Designing a minibinder against nuclear transport factor 2

The target is nuclear transport factor 2 from Euplotidae, possibly a single domain of it.

Target sequence: MSDFQTVGEQFCEHYYKTISENRDDLAQLYTEDSMMTYEGDPIKGGAAIMEKLNGLPKISHKVITFDAQPSVGDGIVCMIGGDLIIEGNENPVKFAQTFHLQKGGDFGYYCLNDMFRLNYG

Starting binder sequence: NSSNEEVLAKVKEELENEKGDRVSVLILVTKESVRAYIFKSGGRRRVKAFSTDEEYEEFVEEIKEFIEDEEILKIVLERLEEMFEIFLKIRSQ

A model of the two together, with the target as the first chain:
């Protein structure tokens, strides 16, 4: 068992729990060097990323698939697929998300890259 | 958000010195608190929600230790003061 699988799974679990329960704490996972692409819109820097996330409605995620690989600099690439549920809407929407976790910062790993897409079918 | 409050005031700013050191700031004011997010390059950040003079003063001291560049520090402290003053006015209503 490699460390990248365990780290990636723990990060993913923490991320989706935090975005639904205490979204402000996601600031601890991003840095000034972080970049997010949200539905095609590129966003750079922790403050801009948190502004975007704070603008989203209440959401929850059901992870269906998870893949991870080791990357450069002891980094980890994660690919997630699953269902997004928006603000009590009973009709989930498929999503895909990629995290590139980089070693460093206050918590051992931080999210250097984040790409998020909804798949409407 | 874990809280049920609306954002009543906001400042967002990206700052850079001549050496290329970057700091980004997001400060949100709600009825319940001021929420400050301060990020530096290299994965370092300071995040706090505060609502009292004591908490504000503690965070100011923390930020003085966190930001080494004097010009950037001055701007960040000015933004924190402005947003805390707005919060205090709202709370007094």
């Amino acid at each position: 068992m490699s460390d990248f699988q365990t780290v990636g799974e723990q990060f993913c679990e923490h991320y989706y729990k935090t975005i639904s329960e205490n979204r402000d704490d996601l600031a601890q996972l991003y840095t000034e060097d972080s970049m997010m692409t949200y539905e095609g819109d590129p966003i750079k820097g922790g403050a801009a990323i948190m502004e975007k996330l704070n603008g989203l409605p209440k959401i929850s995620h059901k992870v269906i698939t998870f893949d991870a690989q080791p990357s450069v600099g002891d980094g980890i690439v994660c690919m997630i697929g699953g269902d997004l549920i928006i603000e009590g809407n009973e009709n989930p929407v498929k999503f895909a998300q990629t995290f590139h976790l980089q070693k460093g910062g206050d918590f051992g790993y931080y999210c250097l890259n984040d790409m998020f897409r909804l798949n409407y079918g | 958000n874990s809280s049920n409050e609306e954002v009543l005031a906001k400042v967002k700013e990206e700052l850079e010195n001549e050496k290329g050191d970057r700091v980004s700031v997001l400060i949100l004011v709600t009825k319940e608190s001021v929420r400050a997010y301060i990020f530096k390059s290299g994965g370092r950040r300071r995040v706090k929600a505060f609502s009292t003079d004591e908490e504000y003063e503690e965070f100011v001291e923390e930020i003085k230790e966190f930001i080494e560049d004097e010009e950037i520090l001055k701007i960040v402290l000015e933004r924190l003061e402005e947003m805390f003053e707005i919060f205090l006015k709202i709370r007094s209503q």

All structures and outcomes described here are computed predictions, not laboratory measurements.

1. What does L26Q do in the binder's second strand? The variant ranks lower than the starting design, which remains the template, the sequence on which the next mutations are made. A hydrophobic side chain becomes a polar amide, but neither design can be placed reliably on the target, so no contact explains the drop.

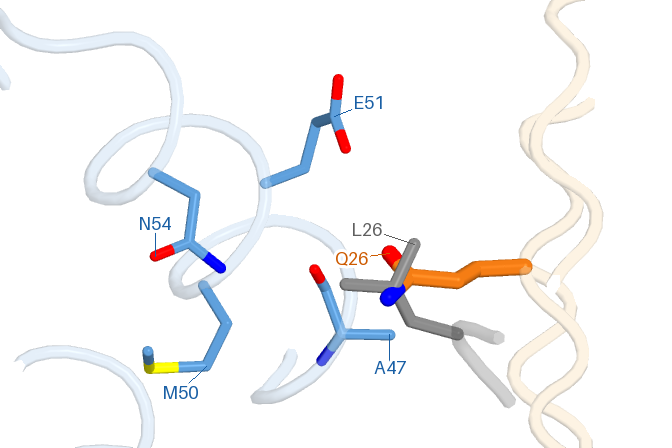
L26Q is shown with the old side chain in gray, the new one in orange, and target residues Ala47, Met50, Glu51 and Asn54 in blue. Dashes in these pictures mark polar contacts in a single prediction; some don't hold up in repeat predictions, and the text doesn't count them.

2. How does the binder fare with E14Q+S24E? It ranks worse, and both mutations are dropped. Together they move a negative charge from the first strand to the second. The binding mode is still uncertain, and the effects of the two cannot be separated.

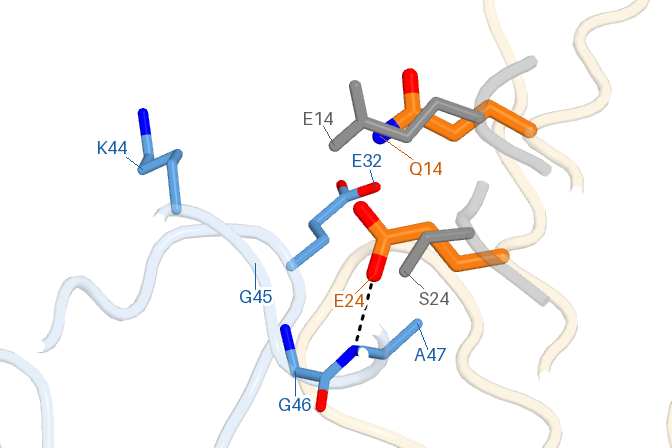
E14Q+S24E is shown with target residues Glu32, Lys44, Gly45, Gly46 and Ala47.

3. What comes of S24E+L26N+R45Y? The combination is predicted to diminish binding, so the template stands. It puts an acid and an amide on the second strand and trades a positive loop residue for an aromatic one. With no dependable pose before or after, the cause remains open.

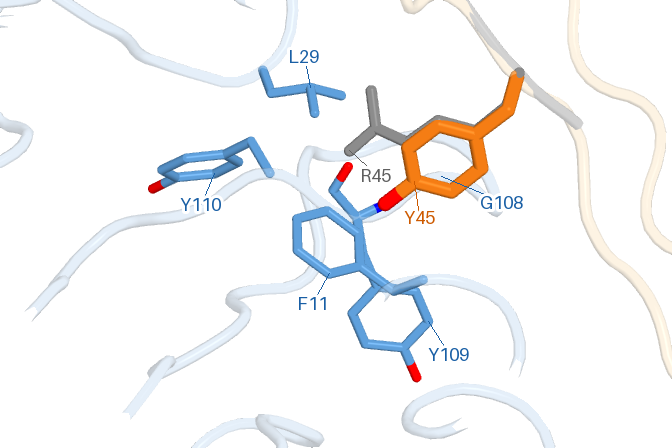
R45Y is shown with target residues Phe11, Leu29, Gly108, Tyr109 and Tyr110, with the old binder laid onto the new pose.

4. Does F39L+R45T help or hurt? This variant ranks lower and is set aside. The third strand loses an aromatic ring, and the loop after it loses a long, charged side chain. Again there are no trustworthy contacts to interpret.

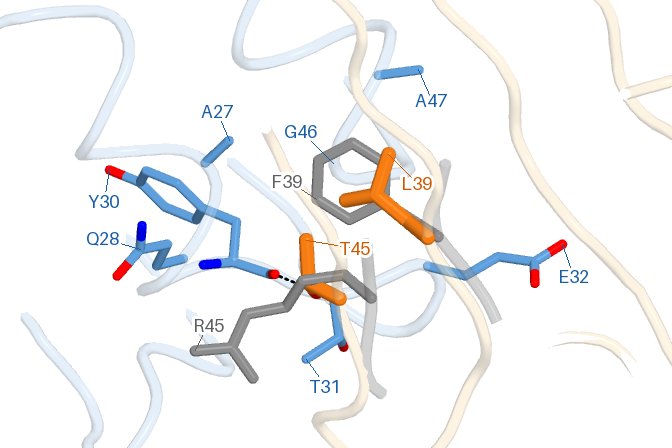
F39L+R45T appears with target residues Ala27, Gln28, Tyr30, Thr31, Glu32, Gly46 and Ala47.

5. What happens with K12L+F39Y? The design ranks better and becomes the template, now with a well-defined pose. On the first strand, binder Leu12 rests against target Ala47 and Glu51. On the third, binder Tyr39 lies against target Thr31, Glu32, Gly46 and Ala47 and hydrogen bonds to the backbone of Ala27. Phenylalanine lacks the hydroxyl for such a bond, so tyrosine plausibly helps fix the pose, although this round isolates neither mutation.

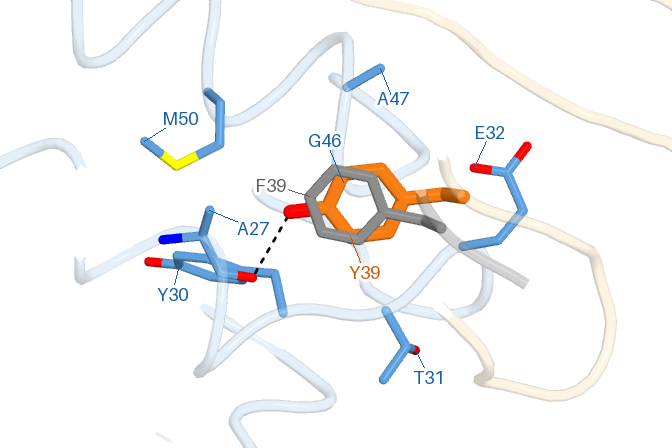
F39Y appears with target residues Ala27, Tyr30, Thr31, Glu32, Gly46, Ala47 and Met50.

6. Where does V25I+S41H leave the design? It ranks about the same, and the template is unchanged. Binder position 25, on the second strand, only grazes target Ala47 as either valine or isoleucine. In the loop, Ser41 brushes target Glu32, while His41 finds no lasting partner. Elsewhere, binder Tyr37 gains packing against target Asp24 and binder Arg45 forms a salt bridge with target Asp106, to no net benefit.

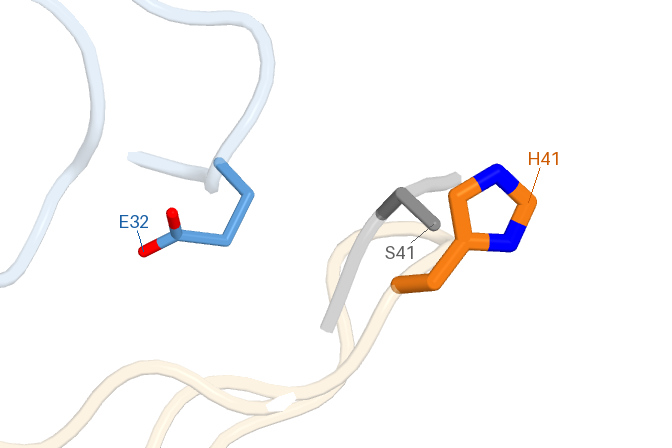
S41H is shown with target residue Glu32.

7. What is the effect of S2N+Y37F? The pair is predicted to boost binding greatly and is carried forward. Near the binder's N terminus, position 2 gives up faint contact with target Arg23 and Asp24. On the third strand, Tyr37 hydrogen bonds to target Asp24 and packs against Ala27 and Met50, whereas Phe37 simply packs against all of them. Binder Arg35 stops packing against target Asp24 and gains a hydrogen bond to Asn54, and binder Arg45 loses its bond to the backbone of target Gln28. A ring without a hydroxyl may suit the nonpolar alanine and methionine better, but S2N could also contribute.

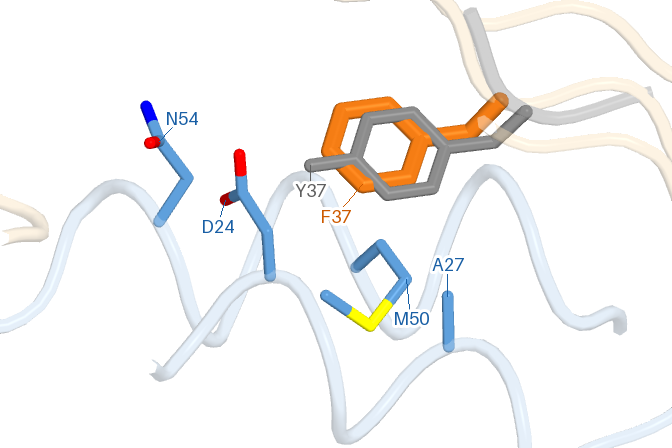
Y37F is drawn with target residues Asp24, Ala27, Met50 and Asn54.

8. How does L26F+V47R compare with the template? It ranks far worse and is discarded. In the template, binder Leu26 fits against target Ala47, Met50 and Glu51, and binder Val47, on the fourth strand, meets target Ala27. The variant has no reliable pose. A rigid ring may crowd the first site, or a long, charged arginine may sit poorly at the second.

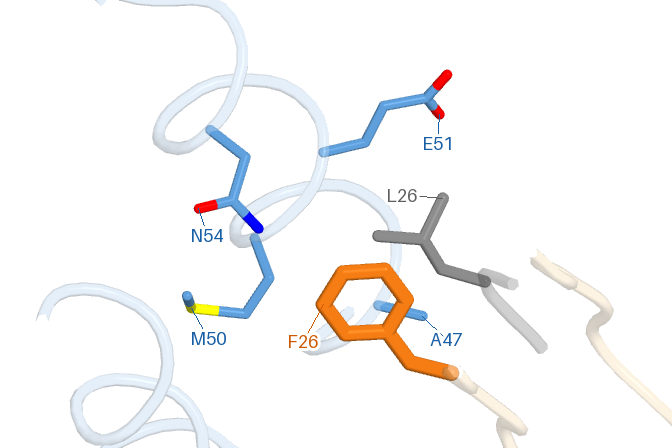
L26F is drawn with target residues Ala47, Met50, Glu51 and Asn54.

9. What does R45P do on its own? It ranks higher and joins the template. Binder Arg45 leans on target Gln28 and hydrogen bonds to the backbone of Tyr30. Pro45 keeps only the Gln28 contact, while its neighbor Arg44 now lies against target Phe107. Proline restricts the backbone, so it may hold this loop in a shape worth more than the lost hydrogen bond.

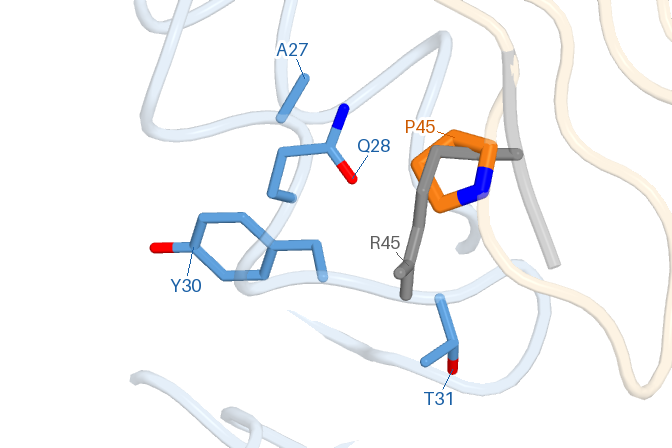
R45P is shown with target residues Ala27, Gln28, Tyr30 and Thr31.

10. How does the third strand take R35W+F37L? The variant ranks far lower, its placement becomes uncertain, and the template stays. Binder Arg35 forms a salt bridge with target Asp24 and a hydrogen bond with Asn54, an arrangement that uncharged tryptophan cannot reproduce. Leu37 also removes the ring that covers target Asp24, Ala27 and Met50. Either loss could account for the result.

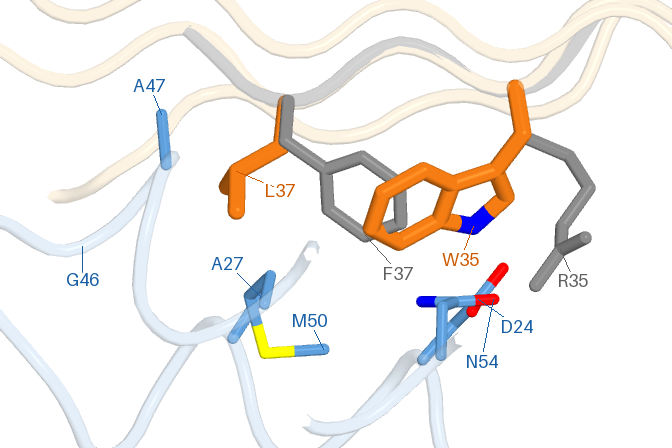
R35W+F37L is laid onto the earlier design's pose, with target residues Asp24, Ala27, Gly46, Ala47, Met50 and Asn54.

11. What follows from the loop mutations S3A+S41N? The ranking is essentially unchanged, and the pair is not adopted. Binder Ala3 lightly touches target Arg23 and Leu56, where serine has no stable contact, and Asn41 skims target Glu32 much as Ser41 does. Hydrogen bonds appear from binder Asn1 to the backbone of target Ser20 and from the backbone of binder Ser24 to target Glu32, while binder Tyr39 loses its packing against target Met50. These shifts may offset one another.

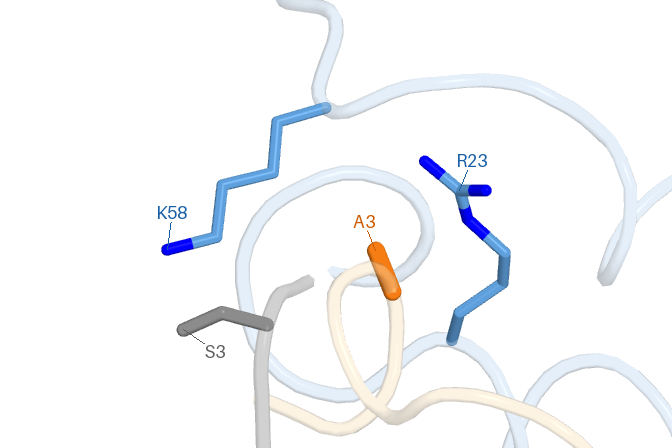
S3A is shown with target residues Arg23 and Lys58, with the old binder laid onto the new pose.

12. What does N2D+R35N+R44Y bring? It is predicted to diminish binding sharply and is not kept. Binder Asn2 has no regular partner in the template, but Arg35 links target Asp24 and Asn54, and binder Arg44 rests on target Phe107. The variant has no settled pose. Short, neutral asparagine cannot replace the salt bridge at position 35, a plausible cause, though the loop mutations may matter too.

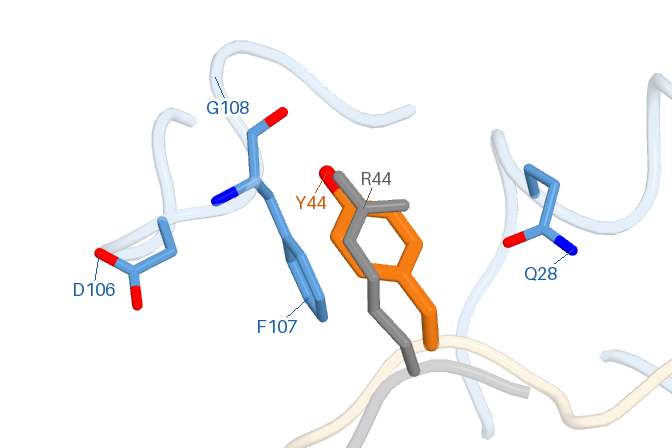
R44Y is laid onto the earlier design's pose, with target residues Gln28, Asp106, Phe107 and Gly108.

13. Where does R35L+P45V+V47I land? It ranks far worse, with no dependable pose, and the template is retained. Leucine at binder position 35 offers neither charge for target Asp24 nor a side-chain hydrogen bond for Asn54. Val45 removes the proline beside target Gln28, and Ile47 enlarges a binder residue that only skims target Ala27 and Gln28. Losing Arg35 is again a suspect, but it is not tested alone.

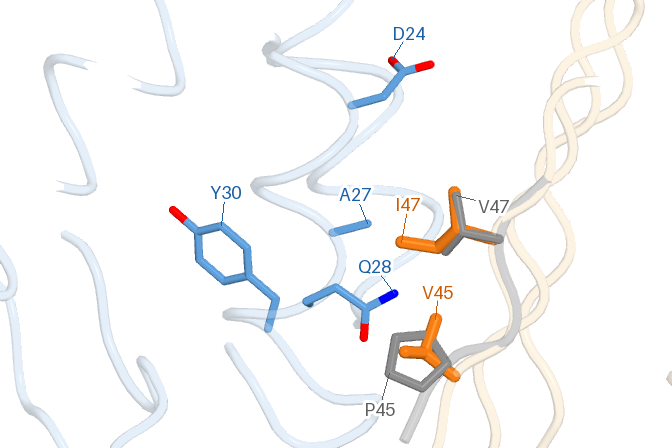
P45V+V47I is laid onto the earlier design's pose, with target residues Asp24, Ala27, Gln28 and Tyr30.

14. How does the design respond to V25A+S33R+S41N? It ranks better, and all three mutations enter the template. Binder Ala25 still grazes target Ala47, position 33 on the third strand has no consistent contact before or after, and Asn41 brushes target Asp33 as well as Glu32. Binder Ser24 gains a hydrogen bond to the backbone of target Ala47, while binder Lys10 and Leu12 stop packing against target Glu51. A smaller residue at 25 might let the strand settle differently, but the contacts do not clearly explain the gain.

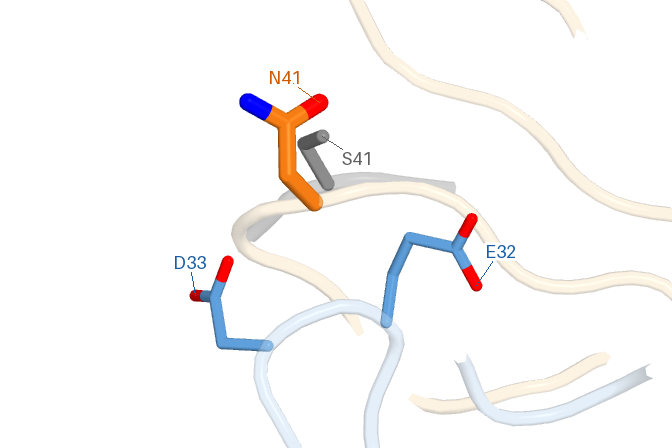
S41N appears with target residues Glu32 and Asp33.

15. What results from F37W+Y39S? The variant ranks far lower and is dropped, with no clear binding mode. Tryptophan may be too bulky where binder Phe37 meets target Asp24, Ala27 and Met50. Serine is probably too short to replace binder Tyr39, which reaches the backbone of target Ala27 and spreads across Tyr30, Thr31, Glu32, Gly46, Ala47 and Met50. Either mutation, or both, may be responsible.

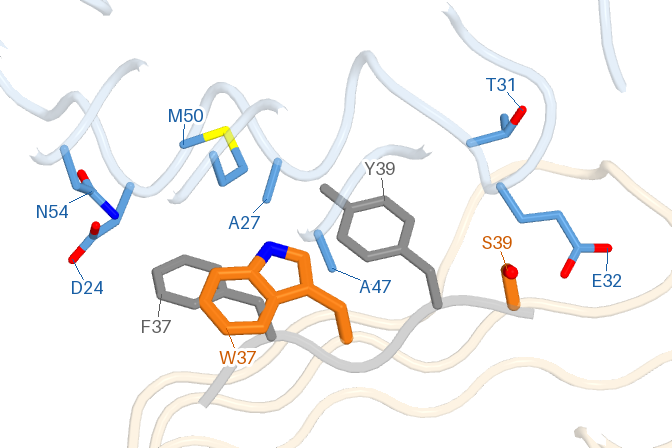
F37W+Y39S appears with target residues Asp24, Ala27, Thr31, Glu32, Ala47, Met50 and Asn54.

16. What does K10H+L12H do on the first strand? It ranks worse, so the template holds. Binder Lys10 forms a salt bridge with target Glu51, which the shorter, mostly neutral His10 scarcely reaches. His12 keeps leucine's contacts with target Ala47 and Ala48 and adds a hydrogen bond to Glu51. Elsewhere, binder Arg22 loses its hold on target Glu32, binder Ser24 loses its bond to target Ala47, and binder Glu14 comes near the like charge of target Glu32. These costs seem to outweigh the new bond.

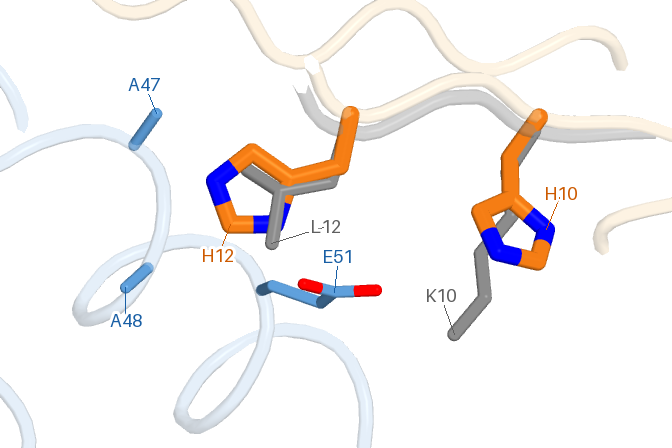
K10H+L12H is drawn with target residues Ala47, Ala48 and Glu51.

17. How does R35E+V47I turn out? It is predicted to diminish binding greatly and is rejected, and its pose is unresolved. The mutation at binder position 35 replaces the positive partner of target Asp24 with an acid that would likely repel it. Binder Val47 has only glancing contact with target Ala27 and Gln28, which makes the charge reversal the likelier cause, though not a proven one.

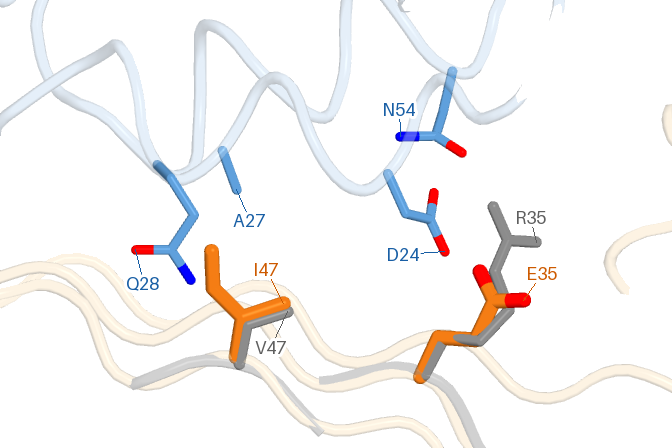
R35E+V47I is laid onto the earlier design's pose, with target residues Asp24, Ala27, Gln28 and Asn54.

18. What changes with N2Y+Y39V? The design ranks far worse, and neither mutation is kept. Binder position 2 only brushes target Asp24 either way. Val39 still meets target Thr31, Glu32 and Gly46, but loses tyrosine's hydrogen bond and its packing against Ala27, Tyr30, Ala47 and Met50. Binder Asn41 gains packing and a hydrogen bond to the backbone at target Glu32, and binder Arg44 exchanges target Phe107 for a salt bridge with Asp106. These loop contacts apparently cannot make up for the missing tyrosine.

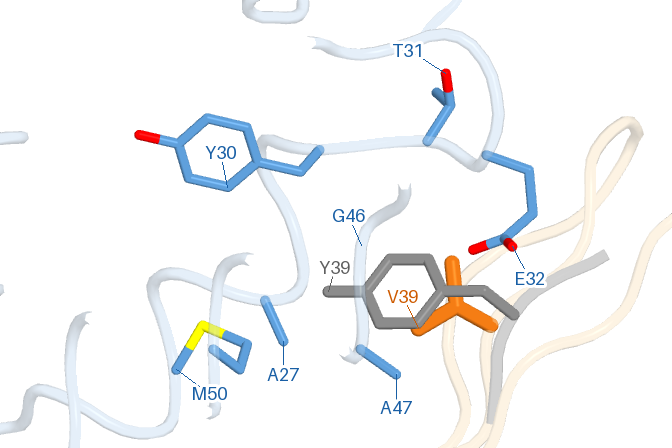
Y39V is shown with target residues Ala27, Tyr30, Thr31, Glu32, Gly46, Ala47 and Met50.

The best design overall is the template from round 14. It carries S2N+K12L+V25A+S33R+Y37F+F39Y+S41N+R45P, ranks far better than the start, and has a confidently predicted interface.

Final binder sequence: NNSNEEVLAKVLEELENEKGDRVSALILVTKERVRAFIYKNGGRPRVKAFSTDEEYEEFVEEIKEFIEDEEILKIVLERLEEMFEIFLKIRSQ

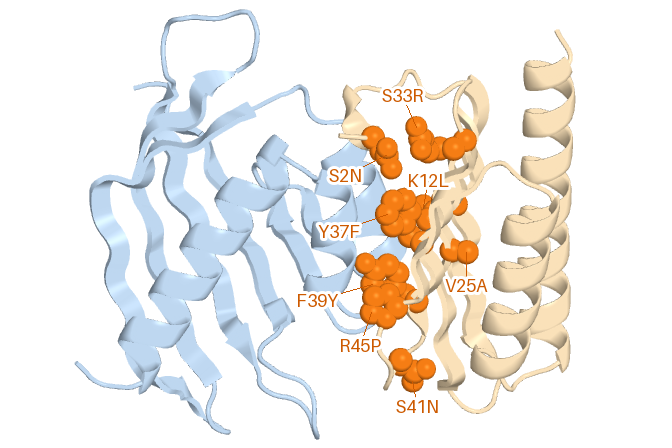
The whole final complex is shown with the target in pale blue, the binder in pale orange, and side chains that differ from the start as orange spheres.

The predictions favor a binder whose third strand presents Arg35, Phe37 and Tyr39. Position 35 calls for a long, positive side chain that joins target Asp24 and Asn54. Position 37 suits a plain aromatic ring over target Ala27 and Met50. Position 39 suits a ring with a hydroxyl, which can cover the target from Tyr30 to Glu32, along with Gly46 and Ala47, while bonding to the backbone of Ala27. These preferences are inferred, since each position changes only alongside other mutations.

Around that center, the favored binder sets Leu12 against target Ala47 and Ala48, Leu26 against Ala47, Met50 and Glu51, and Leu28 against Asn54. It answers target acids with positive or polar groups: Lys10 for Glu51, Arg22 for Asp33, and Ser24 for Glu32. Binder Pro45, beside target Gln28, is the one gain traced to a single mutation, and it comes with binder Arg44 resting on target Phe107.

The predictions argue against removing the charge at binder position 35, shrinking Tyr39, or placing acids near the target's acids. With less certainty, they also discourage resizing Phe37, replacing Leu26 with a polar or bulkier residue, and giving up the Lys10 salt bridge.